# Editing a minibinder against an AsnC family protein from Micromonospora

One arginine stood out at this site: it projected from a helix of the target, an AsnC family protein from Micromonospora, and met side chains from two helices of a 74-residue minibinder. Every structure and every verdict on binding here came from computation, and nothing was measured.

Target sequence: MTGKTDLLAQLAAIPGERAQAAAAFDKREIDLVAELRSINATWEEIGAALGLGGRQSAQRKFKPLIEETRTVRVRPNPKVTP

Starting binder: SNLYNDLKSILNQIEDGNFDAAIAHPDDPEIQKDYKEIDKLISKAIKAVLSQSPKAEDLVKKVVKKYEKFEKKL

Structure prediction before any mutation:
Amino acid sequence: MTGKTDLLAQLAAIPGERAQAAAAFDKREIDLVAELRSINATWEEIGAALGLGGRQSAQRKFKPLIEETRTVRVRPNPKVTP
Amino acid sequence: SNLYNDLKSILNQIEDGNFDAAIAHPDDPEIQKDYKEIDKLISKAIKAVLSQSPKAEDLVKKVVKKYEKFEKKL
């Protein structure tokens, strides 16, 4: 039974690896939606590409998410005079 | 073509502005009613633009007119 402990450890790691892969796909999806909006794609086109229920569903899901990503960008600190 | 890209850009801006107004005023029944009317026209206009229908420009003009009126109420 050489390597049983290693095989069980590899198996135990799969749930975490799946979660990390899912998060990477979610980030990639948001980044692609943001890029598509920047080049004038409609919410109708985005919803169709993702198999969502329609224009409003795509907008409701992604508009907050792509605006949230924008607010995470580094911005200049306001200058403070002592 | 350039016409349909311009029409699409106009609709994308109005669609997001209409959504933002509805979110900002969730308890205002007049704003919610106007949002739904404009959103219905936006749906029709977007389909016309994406299919390059000869009706697309007139539908977008109608959306612009209704949205400008709505925006003044905000």

That arginine was the target's Arg55, and it lay in a largely polar, mostly helical surface. The binder's first helix ran from the target's loop at Asn40, Ala41 and Thr42, past Arg37 and Trp43, to Gln59, Arg60 and Lys63. Its second helix faced the target's Arg55, Gln56, Glu44 and Glu45. Each candidate was made from the best design so far, the template, and compared with it. Edits always refer to binder residues.

## 1. Positions 15, 43 and 50

With glutamate 15 changed to leucine, serine 43 to tyrosine and leucine 50 to histidine, predicted affinity was far lower than the template's. The candidate could not be placed reliably on the target, so only the old contacts offered clues.

The binder's Glu15 had formed a salt bridge with the target's Arg55 while lying against Trp43 and Gln59. Its Ser43 had hydrogen-bonded to the same arginine, and its Leu50 had rested against the target's Glu44 and Glu45. Leucine cannot make a salt bridge, and tyrosine needs much more room than serine, but the loss could not be assigned to any one edit.

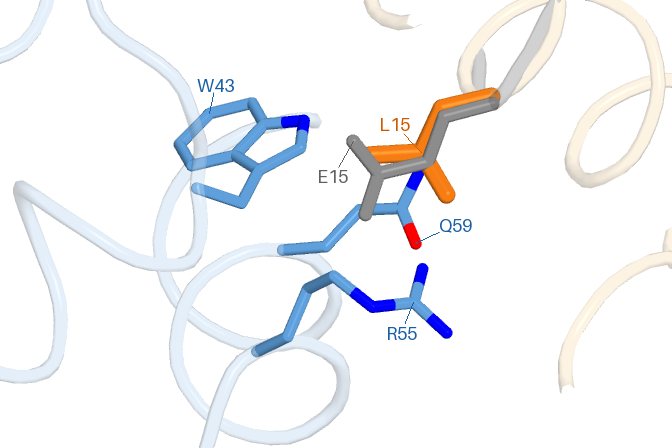
Glutamate 15 to leucine, overlaid on the template's pose, with the old side chain gray, the new one orange and the target's Trp43, Arg55 and Gln59 blue. Here and below, any dashes link polar atoms that lie close in one sampled model; the discussion ignores those that don't recur across predictions.

## 2. Position 43

The effect of serine 43 to threonine on modelled target engagement was negligible. The binder's Thr43 hydrogen-bonded to the target's Arg55 just as serine had. The hydroxyl was preserved and the extra methyl group found no new partner, which probably explained the tie. The template kept its serine.

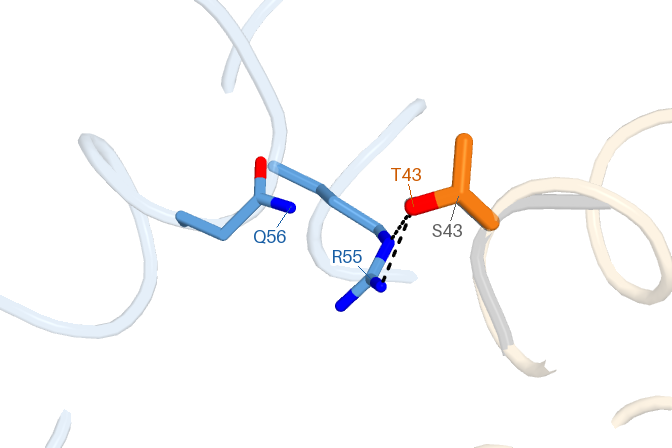
Serine 43 to threonine near the target's Arg55 and Gln56, with the old binder overlaid on the new pose.

## 3. Positions 19, 46 and 50

Introduced together, phenylalanine 19 to tyrosine, isoleucine 46 to aspartate and leucine 50 to histidine severely compromised predicted affinity. No trustworthy complex emerged.

The binder's Phe19 had lain across the target's Gln59, Arg60 and Lys63, whose long side chains offer methylene groups to a ring. Ile46 had leaned on the target's Glu44 and Arg55, with Leu50 one helical turn along. All three edits made a nonpolar contact more polar, and Asp46 may also have been repelled by Glu44, though their separate costs were unknown.

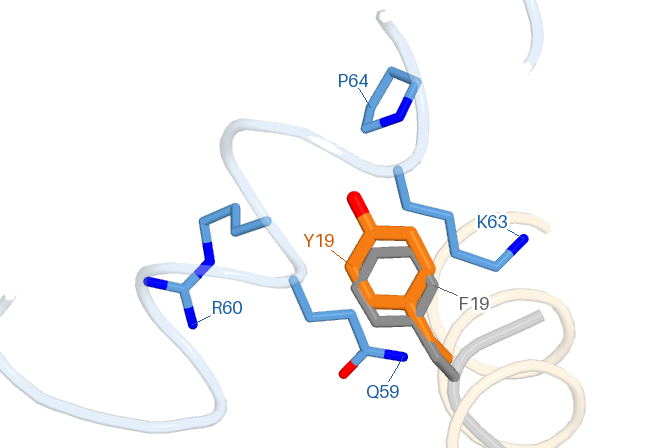
Phenylalanine 19 to tyrosine, shown with the target's Gln59, Arg60, Lys63 and Pro64.

## 4. Position 16

For the aspartate 16 to valine candidate, expected affinity fell relative to the template, and the binding geometry became uncertain.

The binder's Asp16, in the first helix, had made a salt bridge to the target's Arg37, hydrogen-bonded to Trp43 and Gln59, and touched Lys63. Valine has neither charge nor a side-chain hydrogen-bond acceptor. This lone edit suggested that the target's cluster of donors needed a polar partner.

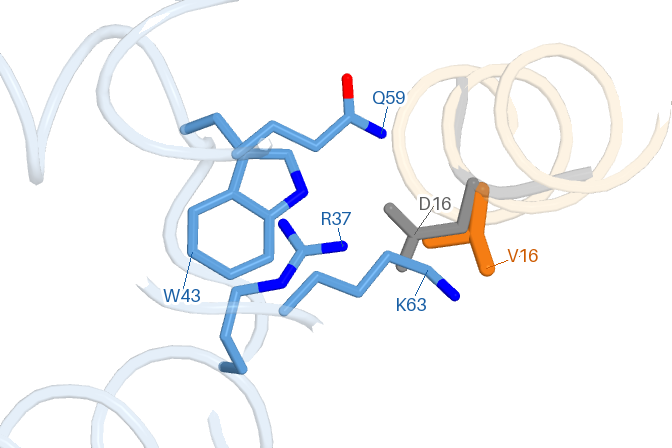
Aspartate 16 to valine, overlaid on the template's pose beside the target's Arg37, Trp43, Gln59 and Lys63.

## 5. Position 12

The binder bearing asparagine 12 to lysine was predicted to engage the target less tightly than the template did. Its position on the target was unresolved.

The binder's Asn12 had hydrogen-bonded to the target's Arg37 and Asn40 and to the backbone of Asn40 and Ala41, while nestling against Thr42. A short amide can donate and accept hydrogen bonds at once. Lysine is longer, only donates, and would bring positive charge toward Arg37, so it probably could not reproduce that fit to the loop.

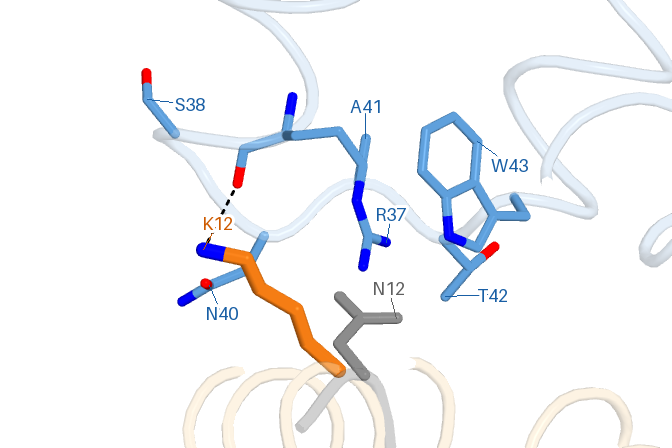
Asparagine 12 to lysine, shown with the target's Arg37, Ser38, Asn40, Ala41, Thr42 and Trp43.

## 6. Positions 8, 16 and 19

With lysine 8 changed to valine, aspartate 16 to leucine and phenylalanine 19 to arginine, computed affinity was much lower. The modelling settled on no dependable arrangement.

The binder's Lys8 had reached along the target's Asn40 and Thr42 and paired with Glu45, which valine could not do. Leu16 removed the same carboxylate as Val16 had, and Arg19 would have faced the target's positively charged Arg60 and Lys63. Any of these could have contributed.

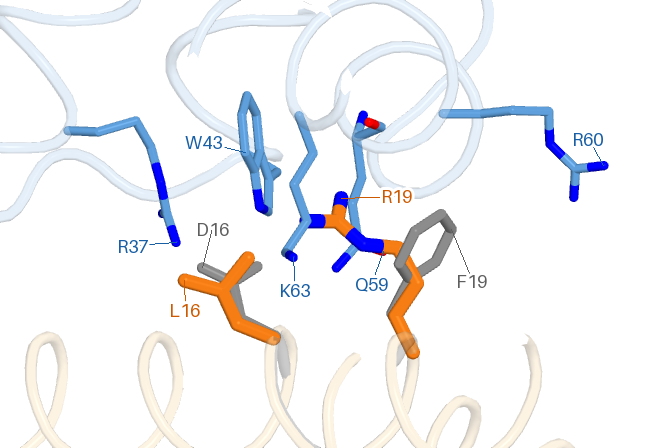
Aspartate 16 to leucine and phenylalanine 19 to arginine, overlaid on the template's pose near the target's Arg37, Trp43, Gln59, Arg60 and Lys63.

## 7. Positions 23, 40 and 43

The combined effect of isoleucine 23 to lysine, lysine 40 to alanine and serine 43 to aspartate was a large improvement in predicted engagement. This candidate became the template, carrying all three edits forward.

In the binder's second helix, Asp43 replaced serine's hydrogen bond to the target's Arg55 with a salt bridge, although it also sat near the like-charged Glu44. The binder's Glu15 and Asp39 already paired with that arginine. Lys23 only grazed the target's Pro64, where isoleucine had made no lasting contact, and neither lysine nor alanine at binder position 40 held on to the target.

The new salt bridge was the most visible explanation, and removing Lys40 may have made the helix more welcoming to an arginine. No candidate isolated these edits, so the gain belonged to the set.

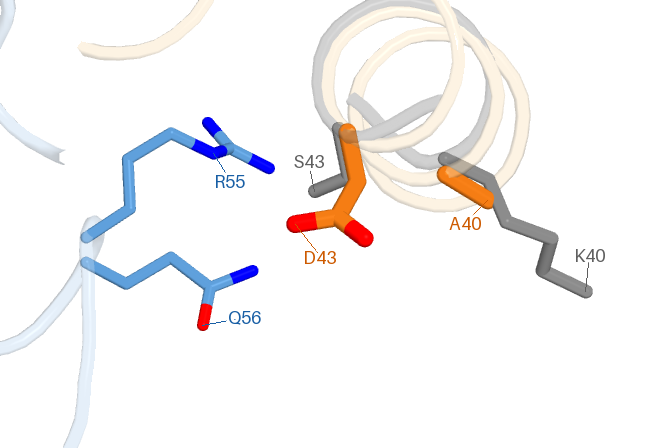
Serine 43 to aspartate and lysine 40 to alanine, shown with the target's Arg55 and Gln56.

## 8. Positions 12, 15 and 50

Built into the new template, asparagine 12 to leucine, glutamate 15 to methionine and leucine 50 to valine sharply reduced modelled affinity. The candidate had no credible placement.

Leu12 could not offer asparagine's hydrogen bonds to the target's loop, Met15 had no charge for Arg55, and Val50 had less reach toward the target's Glu44 and Glu45. Exchanging polar anchors for nonpolar side chains seemed a poor match for this surface, though the edits were judged only together.

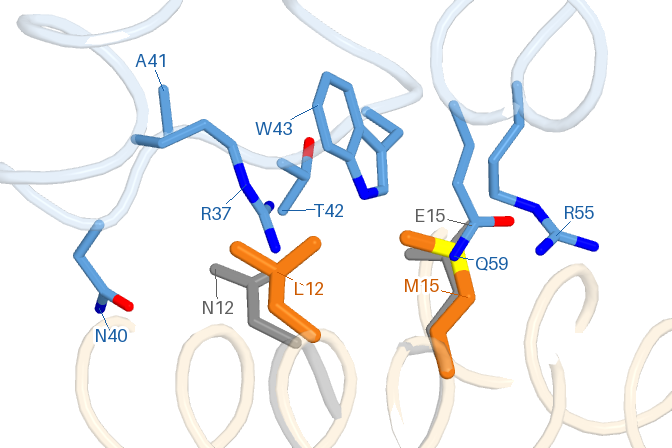
Asparagine 12 to leucine and glutamate 15 to methionine, overlaid on the template's pose near the target's Arg37, Asn40 to Trp43, Arg55 and Gln59.

## 9. Position 44

For the lysine 44 to alanine candidate, predicted affinity stayed level. This position in the binder's second helix made no persistent target contact with either side chain, although it adjoined Asp43. The edit was not kept.

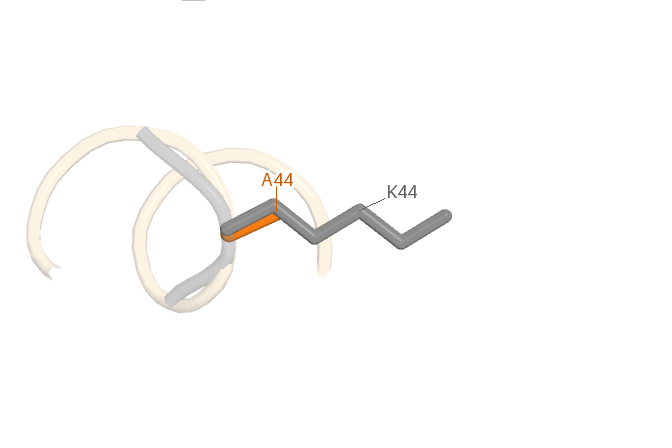
Lysine 44 to alanine, with no target residue close enough to be drawn.

## 10. Positions 16, 19 and 39

The binder bearing aspartate 16 to asparagine, phenylalanine 19 to methionine and aspartate 39 to alanine was expected to hold the target far less tightly than the template did. No convincing complex was obtained.

The binder's Asp39 had engaged the target's Arg55 through a salt bridge and a backbone hydrogen bond, and had also hydrogen-bonded to Gln56. Ala39 removed that carboxylate, Asn16 kept aspartate's shape without its charge for Arg37, and Met19 gave up the flat ring. Losing acidic partners for both arginines was a plausible cause, but it could not be separated from losing the ring.

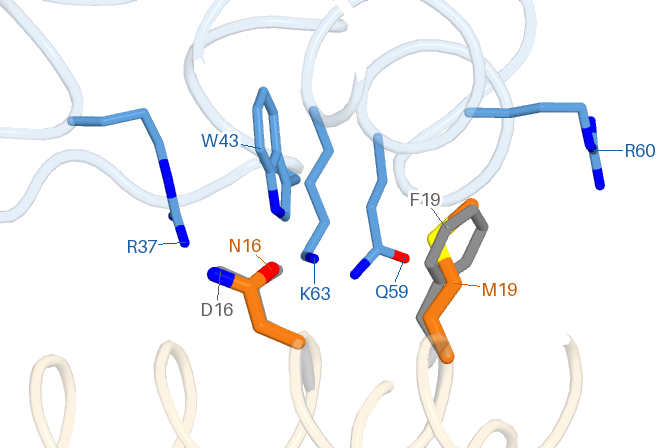
Aspartate 16 to asparagine and phenylalanine 19 to methionine, overlaid on the template's pose beside the target's Arg37, Trp43, Gln59, Arg60 and Lys63.

## 11. Positions 15, 19 and 42

With glutamate 15 changed to glutamine, phenylalanine 19 to tyrosine and isoleucine 42 to methionine, predicted affinity was far lower. The binder still docked, in a shifted pose.

Its Gln15 stayed against the target's Trp43, Arg55 and Gln59 and added a hydrogen bond to Gln59, but the salt bridge to Arg55 was gone. Tyr19 kept phenylalanine's neighbors. The binder's Met42 pressed against Arg55, which Ile42 only brushed in this template, and Ile46 also gained contact with it. The extra packing evidently did not compensate for what was lost. The missing charge was the likeliest suspect, though it was not tested alone.

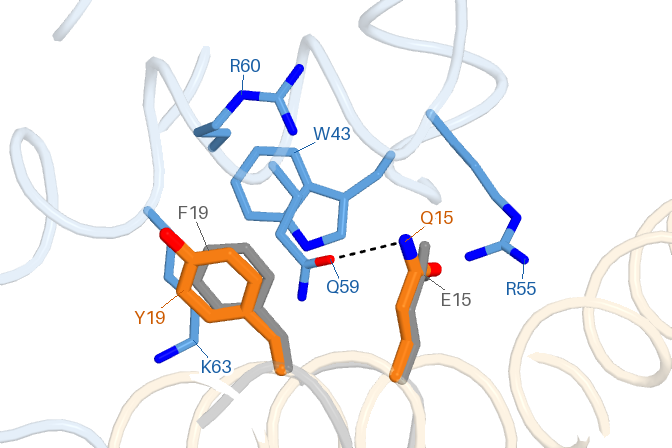
Glutamate 15 to glutamine and phenylalanine 19 to tyrosine near the target's Trp43, Arg55, Gln59, Arg60 and Lys63, with the old binder overlaid on the new pose.

## 12. Position 15

The effect of glutamate 15 to aspartate on computed engagement was a clear improvement, and this candidate became the template.

The binder's Asp15 kept the salt bridge and packing with the target's Arg55, as well as the backbone hydrogen bond to Gln59. It gave up packing against Trp43 and Gln59 but added another hydrogen bond to Gln59, while the binder's Ile42 settled more firmly against Arg55. Gln15 had also made an added hydrogen bond, so that alone seemed an insufficient explanation. More likely the shorter, less flexible side chain allowed a closer fit while preserving the charge that leucine, methionine and glutamine all lacked.

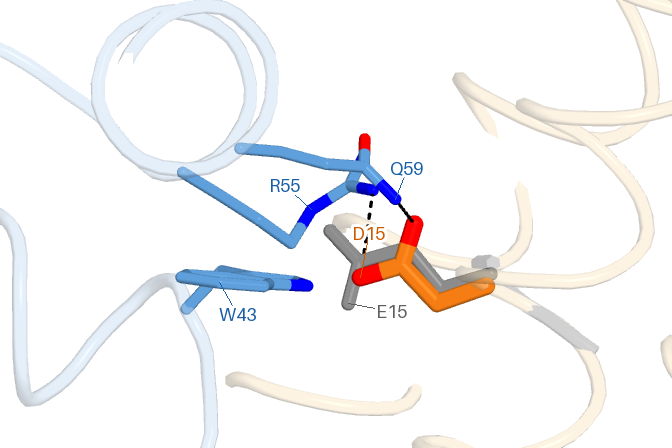
Glutamate 15 to aspartate, shown with the target's Trp43, Arg55 and Gln59.

## 13. Positions 9, 23 and 50

Introduced into the binder, serine 9 to alanine, lysine 23 to alanine and leucine 50 to lysine weakened predicted affinity.

Ala9 skimmed the target's Asn40 as serine had, and Ala23 lost the faint touch on Pro64. Lys50 might have been expected to pair with the target's Glu44 and Glu45, but it made no stable contact where leucine had rested against them. The binder's Ile46 also came away from the target's Thr42 and Glu44. Loosening at this end of the second helix probably mattered, although the other edits could not be excluded.

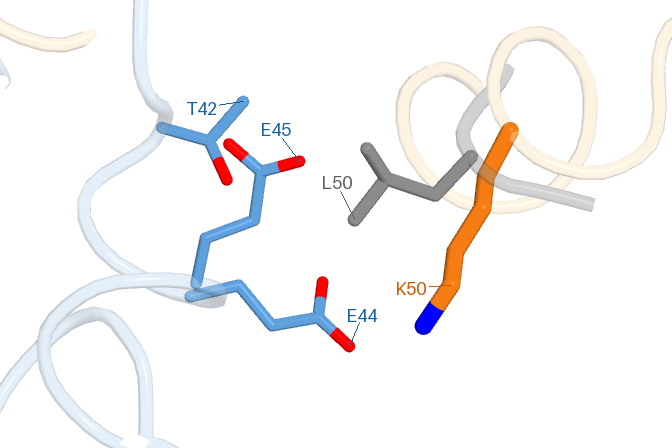
Leucine 50 to lysine, shown with the target's Thr42, Glu44 and Glu45.

## 14. Position 66

For the lysine 66 to alanine candidate, modelled affinity was essentially unchanged. The position lay in the binder's third helix and stayed clear of the target before and after. The binder's Ile46 lost its contact with the target's Thr42, for no evident reason and at no apparent cost. The template remained as it was.

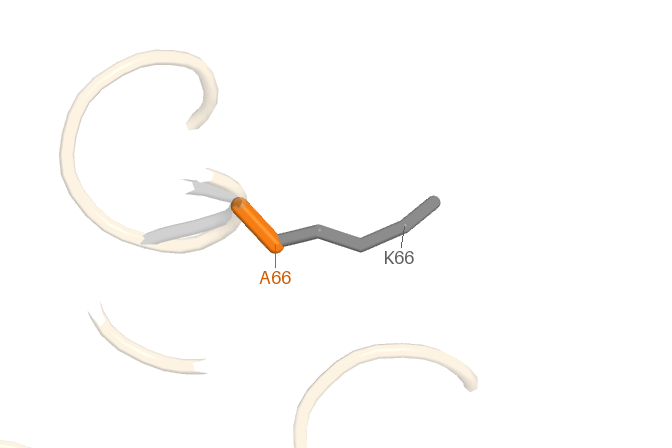
Lysine 66 to alanine, with the old binder overlaid on the new pose and no target residue near enough to be drawn.

## 15. Positions 12, 16 and 46

The binder bearing asparagine 12 to glutamate, aspartate 16 to glutamate and isoleucine 46 to serine was predicted to engage much less tightly than the template did. Its docking was too uncertain to interpret.

More acid near the target's Arg37 might have looked attractive, but Glu12 lacked the amide donor that asparagine could offer the loop backbone. Glu16 kept its charge while lengthening a closely connected side chain, and Ser46 removed nonpolar bulk that had met the target's Thr42 and Glu44. The individual effects were unknown, but favorable charge was apparently not enough.

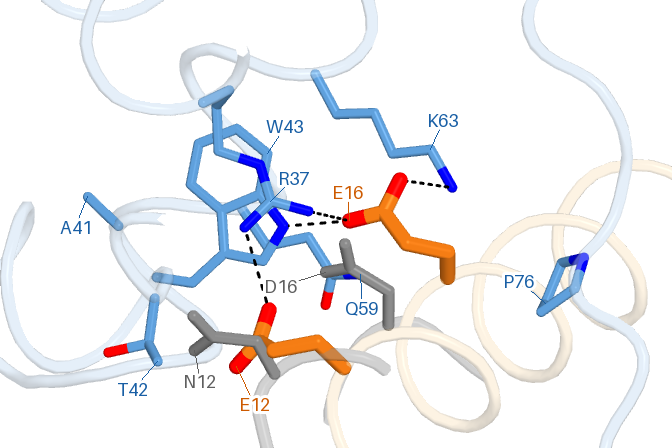
Aspartate 16 to glutamate and asparagine 12 to glutamate, shown with the target's Arg37, Ala41, Thr42, Trp43, Gln59, Lys63 and Pro76.

## 16. Position 53

With serine 53 changed to aspartate, predicted affinity was similar to the template's. Neither residue, in the loop after the binder's second helix, made sustained contact with the target, so the added charge had no obvious partner. The edit was not adopted.

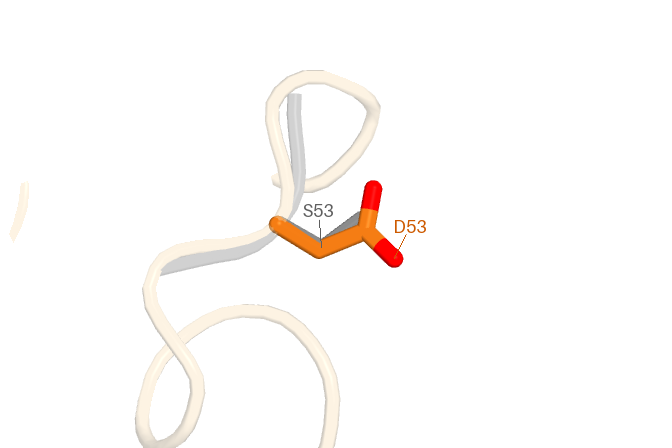
Serine 53 to aspartate, with no target residue close enough to be drawn.

## The final design and what the target favored

The best design was candidate 12, which combined glutamate 15 to aspartate with isoleucine 23 to lysine, lysine 40 to alanine and serine 43 to aspartate. It was predicted to bind far better than the starting binder, and its interface was modelled with confidence.

Final binder: SNLYNDLKSILNQIDDGNFDAAKAHPDDPEIQKDYKEIDALIDKAIKAVLSQSPKAEDLVKKVVKKYEKFEKKL

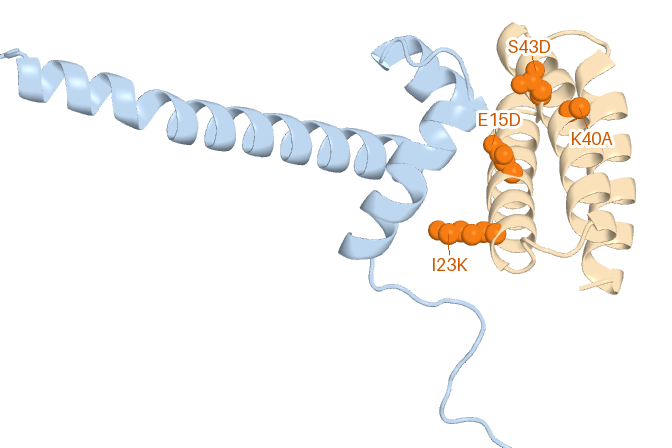
The whole final complex, with the target pale blue, the binder pale orange and the side chains that differ from the start as orange spheres.

The predictions favored short acidic side chains around the target's Arg55: aspartates at binder positions 15, 39 and 43, with Ile42 alongside. The evidence was most direct at position 15, where aspartate alone outperformed glutamate. They also favored keeping Asn12 against the target's Asn40 loop and Asp16 among Arg37, Trp43 and Gln59, since a single substitution at either lowered predicted affinity.

Support for the flanking contacts came only from combined edits, but it pointed to keeping the binder's Phe19 over the target's Gln59, Arg60 and Lys63, its nonpolar Ile46 and Leu50 along Thr42, Glu44 and Glu45, and its Lys8 paired with Glu45. The binder's Asp20, paired with the target's Lys63, was never tested, and edits away from the interface at binder positions 44, 53 and 66 made little difference. The predictions argued against neutralizing the acids that met the arginines, putting longer or nonpolar side chains at binder positions 12 and 16, and trading the second helix's nonpolar contacts for charges merely because an opposite charge lay nearby.